The target was a type II toxin-antitoxin system HicB family antitoxin from unclassified Caudoviricetes.

Target sequence: MKDSYSTIEVEVLLNEKLQYMGVFGSIRWSEADSCWHGKILGTKHLITYEGDSFEELKRSFKEVVEFTLDRYS

Starting nanobody sequence: QVQLVESGGSLVQPGGSLRLSCAASGRVSGLLIMGWFRQAPGKEREFVAAITKRSGSANYADSAKGRFTLSRDNTKNTVYLQMNSLKPDDTAVYYCAASIASADPRDEGWYKYWGQGTQVTVSS

All structures and outcomes described here were predicted rather than measured, and real binding may differ.

The first design combined Arg27→Lys in CDR1 with Arg54→Tyr in CDR2 (numbered sequentially), and predicted binding was reduced relative to the starting nanobody, which remained the baseline. Arg27 had formed a salt bridge with target Glu63 while lying against the like-charged Arg59, and Arg54 had grazed target Asp33, Cys35 and Glu50. Removing a positive charge beside that acidic patch may have been costly, but the variant could not be placed reliably and neither edit was tested alone.

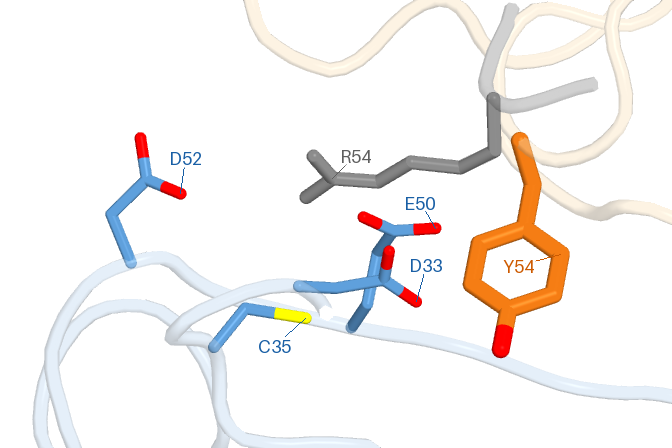
Arg54→Tyr, overlaid on the baseline pose, with the old side chain in gray, the new in orange and target Asp33, Cys35, Glu50 and Asp52 in blue. Only one of the repeated predictions is pictured each time, with dashes for its possible hydrogen bonds; only those that persist from model to model count as bonds in the text.

Leu32→Phe in CDR1 reduced predicted binding. The leucine had rested against target Glu50, whereas the variant gave no dependable arrangement of the complex. A rigid aromatic ring may have been too bulky there.

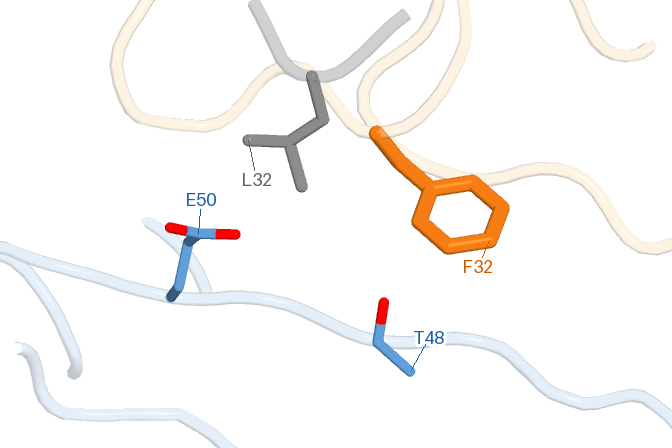
Leu32→Phe beside target Thr48 and Glu50.

With Ser102→His and Gly109→Tyr together in CDR3, predicted binding was reduced. Ser102 had shared a backbone hydrogen bond with Thr48 on a target strand, and Gly109 had lightly touched target Phe67 and Arg71. The variant's placement was uncertain, so the loss could not be traced to either larger side chain.

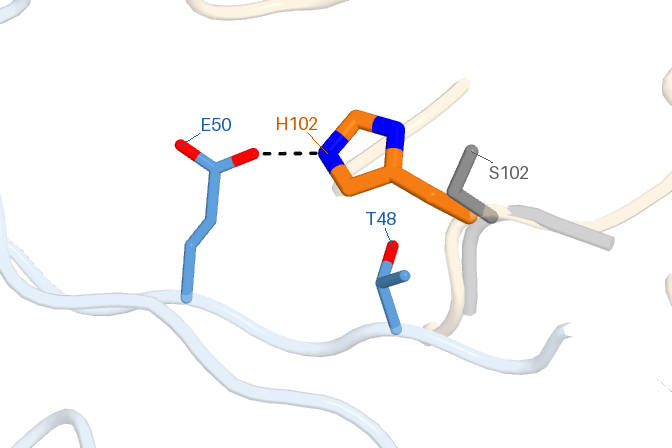
Ser102→His beside target Thr48 and Glu50.

Pairing Ala101→Leu with Ser102→Ile improved predicted binding, and this design became the baseline. Ala101 had contacted target Val64, while leucine also reached Ile47, spanning hydrophobic residues of a helix and a strand. Ile102 kept the backbone bond to target Thr48. Elsewhere, binder Arg54 settled against target Asp33, binder Trp110 exchanged target Phe67 for His45 and Tyr72, and binder Arg27 stopped packing against target Arg59. Fuller burial of nonpolar surface was a plausible cause, although the credit belonged to the pair.

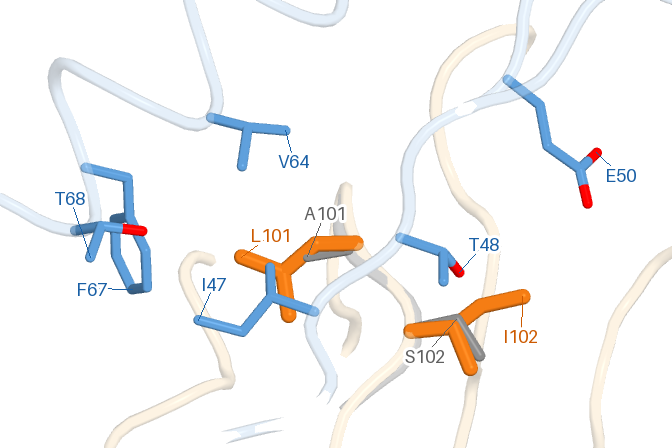
Ala101→Leu and Ser102→Ile with target Ile47, Thr48, Glu50, Val64, Phe67 and Thr68.

Ile102→Leu reduced predicted binding. Leucine lay against target Thr48 but lost the backbone hydrogen bond, and binder Arg27 again pressed against target Arg59. Isoleucine branches close to the backbone and favors an extended conformation, which may have suited pairing with the target strand better.

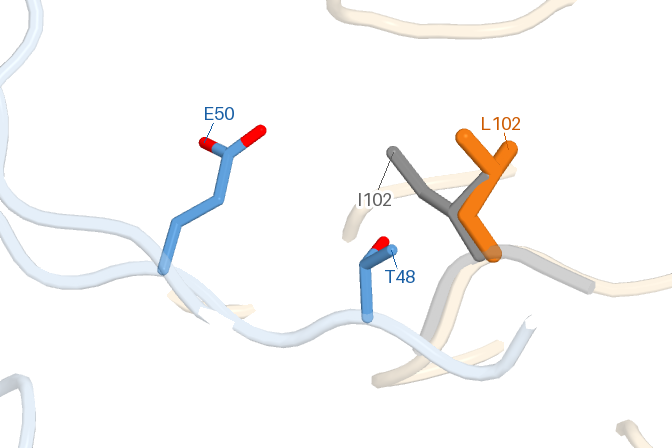
Ile102→Leu beside target Thr48 and Glu50.

Predicted binding was improved by Gly109→Gln, which was carried forward. Where glycine had only brushed the target helix, the glutamine made a hydrogen bond to target Tyr72. Binder Leu101 gained contact with target Phe67, as did binder Ile102 with target Thr48. These gains apparently outweighed the loss of binder Asp107's salt bridge to target Arg71 and of binder Trp110's contacts with target Thr68 and Arg71.

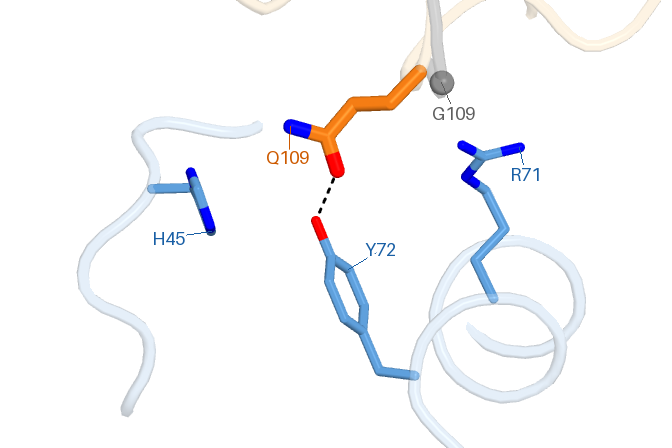
Gly109→Gln with target His45, Arg71 and Tyr72.

The next design carried Tyr111→Glu in CDR3, and predicted binding was greatly reduced. The tyrosine had made only glancing contact with target Phe67, yet the variant had no well-defined position on the target. That contact hardly explained so large an effect, and the ring may instead have supported the shape of CDR3.

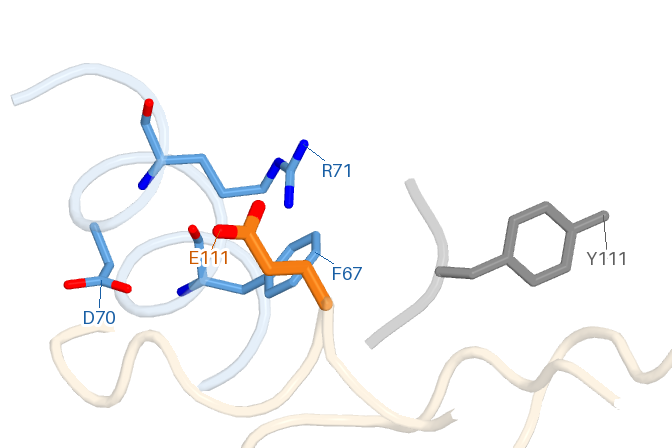
Tyr111→Glu, overlaid on the baseline pose, with target Phe67, Asp70 and Arg71.

Combining Ile102→His with Trp110→Leu sharply reduced predicted binding. Ile102 had held target Thr48 through both backbone bonding and packing, while Trp110 had covered target His45, Ile47 and Tyr72. No reliable complex emerged. Leucine probably could not replace the broad indole surface, but the histidine may also have contributed.

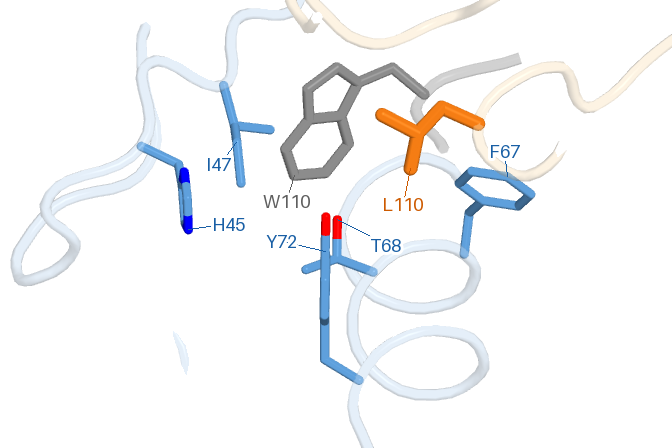
Trp110→Leu with target His45, Ile47, Phe67, Thr68 and Tyr72.

After Ile100→Phe, predicted binding was greatly reduced. The ring retained isoleucine's contacts with target Glu63 and Val64 and added Phe67. Binder Arg27 was relieved of the nearby like charge of target Arg59, but binder Ile102 lost its packing against target Thr48. The larger residue may have shifted the loop, although the contacts alone did not account for the size of the loss.

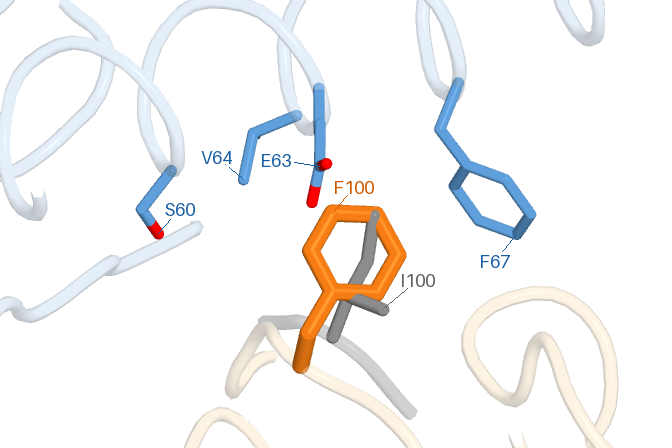
Ile100→Phe with target Ser60, Glu63, Val64 and Phe67.

Thr52→Lys in CDR2 improved predicted binding and entered the baseline. Neither residue touched the target consistently, and the only contact change was that binder Ile102 no longer packed against target Thr48. The contacts therefore left the gain unexplained, though longer-range attraction to the acidic target was possible.

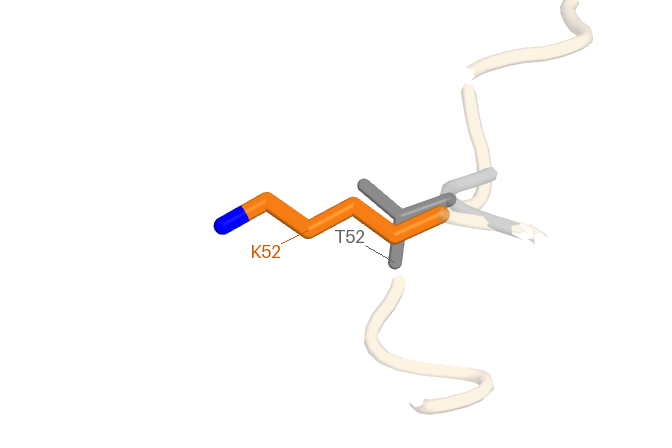
Thr52→Lys, with no target residue near enough to be shown.

Arg106→Ala in CDR3 left predicted binding essentially unchanged, and the baseline kept its arginine. Neither side chain made lasting contact with the target, consistent with a position that contributed little to the interface.

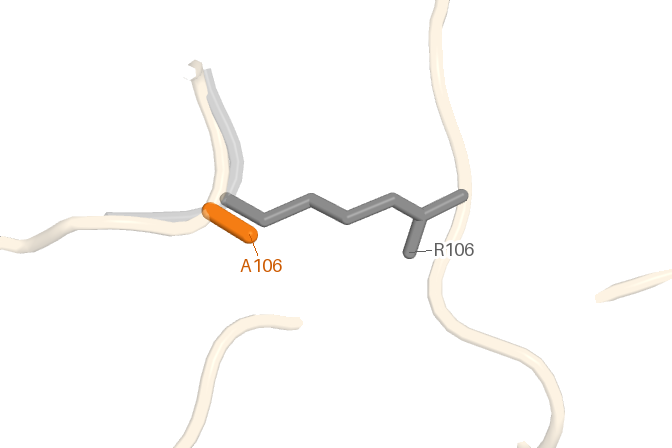
Arg106→Ala, with no target residue near enough to be shown.

With Ala103→Arg, predicted binding was strongly reduced. Alanine had sat just within reach of target Leu46 and Ile47, and the arginine variant could not be positioned with confidence. A long, charged side chain was probably difficult to accommodate beside these nonpolar residues.

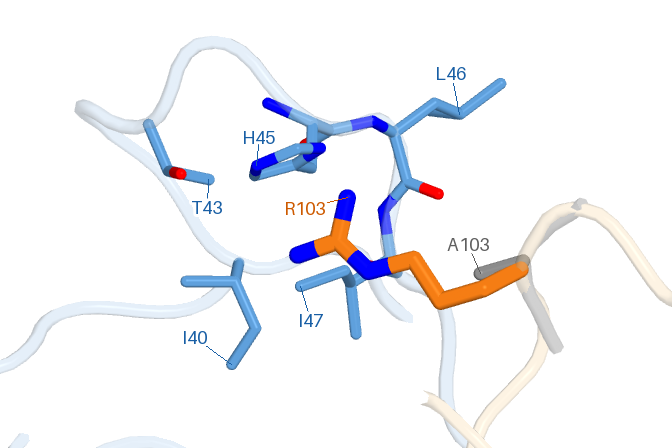
Ala103→Arg, overlaid on the baseline pose, with target Ile40, Thr43, His45, Leu46 and Ile47.

A design joining Ile33→Ala in CDR1 to Ser55→Thr in CDR2 improved predicted binding, and both edits were retained. Position 33 had no persistent target contact before or after, while Thr55 made a faint new contact with target Asp33. In CDR3, Ile102 gained a further hydrogen bond to target Thr48 and Trp110 regained target Thr68, although Gln109 lost its bond to target Tyr72. The benefit may thus have come indirectly, through the seating of the loops, and could not be assigned to one edit.

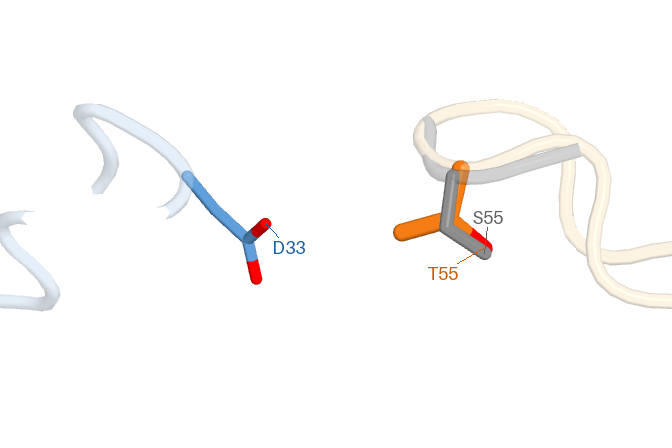
Ser55→Thr beside target Asp33.

Leu101→Gln greatly reduced predicted binding. Glutamine met the same target residues as leucine, namely Ile47, Val64 and Phe67. Binder Gln109 gained a hydrogen bond to target Arg71, and binder Trp110 lost target Thr68. The likely cost was chemical, since a polar amide buried in a hydrophobic patch gives up its bonds to water with little compensation.

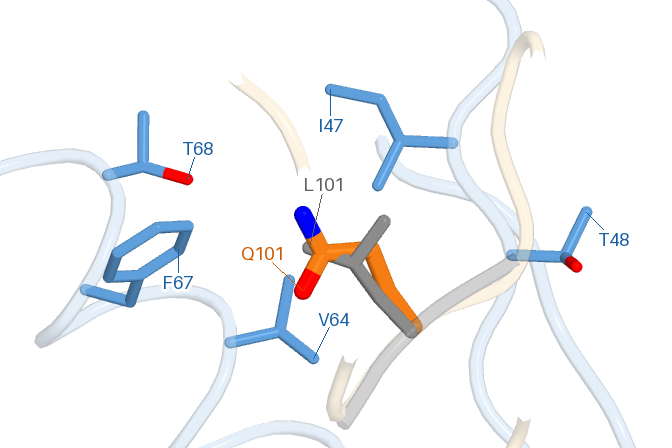
Leu101→Gln with target Ile47, Thr48, Val64, Phe67 and Thr68.

When Thr55→Ser accompanied Ile102→Arg, predicted binding was much reduced. Arg102 kept the backbone pairing with target Thr48 and formed a salt bridge with Glu50, but lost the additional hydrogen bond to Thr48. Ser55 no longer reached target Asp33, and binder Trp110 traded target Thr68 for Tyr72. The new charge pair evidently did not compensate for the other changes.

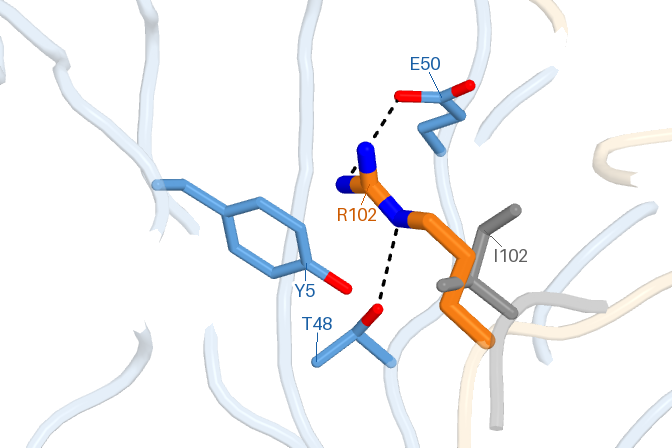
Ile102→Arg with target Tyr5, Thr48 and Glu50.

Thr55→Val with Ile102→Gln strongly reduced predicted binding. Val55 lacked the light contact with target Asp33, and Gln102 retained only the backbone pairing with target Thr48. Binder Arg54 gained contact with target Glu50, but binder Ile100 and Trp110 lost target Val64 and Thr68, respectively. A flexible residue at 102 may have loosened CDR3, although its effect was not separated from that of the valine.

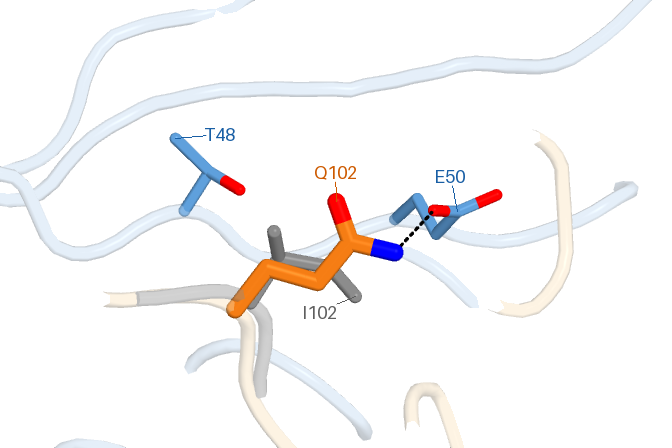
Ile102→Gln beside target Thr48 and Glu50.

The best design overall carried Ile33→Ala, Thr52→Lys, Ser55→Thr, Ala101→Leu, Ser102→Ile and Gly109→Gln. Its predicted binding was greatly improved over the starting nanobody, and its interface was modelled with confidence.

Final nanobody sequence: QVQLVESGGSLVQPGGSLRLSCAASGRVSGLLAMGWFRQAPGKEREFVAAIKKRTGSANYADSAKGRFTLSRDNTKNTVYLQMNSLKPDDTAVYYCAASILIADPRDEQWYKYWGQGTQVTVSS

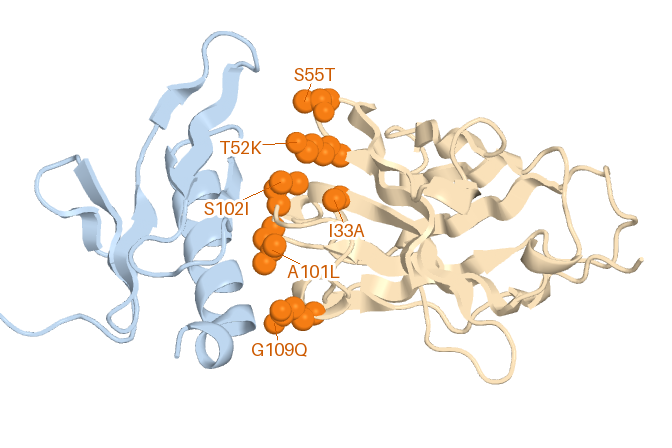
The final complex, with the target in pale blue, the binder in pale orange and side chains differing from the start as orange spheres.

Taken together, the predictions favored a CDR3 that covered the target's hydrophobic surface while pairing with its strand. In the final binder, Ile100 lay on target Glu63 and Val64, Leu101 on target Ile47, Val64 and Phe67, and the small Ala103 on target Ile47. The broad ring of Trp110 covered target His45, Ile47, Thr68 and Arg71, while Lys112 met target Phe67. Isoleucine was preferred at 102, where the backbone bonded to target Thr48, and glutamine at 109, which ended with a backbone hydrogen bond to target Arg71. Around this core, binder Leu32 rested on target Tyr49 and Glu50, and binder arginines matched acidic residues, Arg27 with target Glu63 and Arg54 with target Glu50 and Asp52. Lys52 and the Ala33 and Thr55 pair were favored in the binder despite little direct contact.

The predictions disfavored phenylalanine at binder positions 32 and 100, a polar amide at 101, leucine at 102, arginine at 103 and glutamate at 111. Designs that replaced Trp110, replaced Arg27 and Arg54, or put histidine, arginine or glutamine at 102 also fared worse, although that evidence came only from combined edits.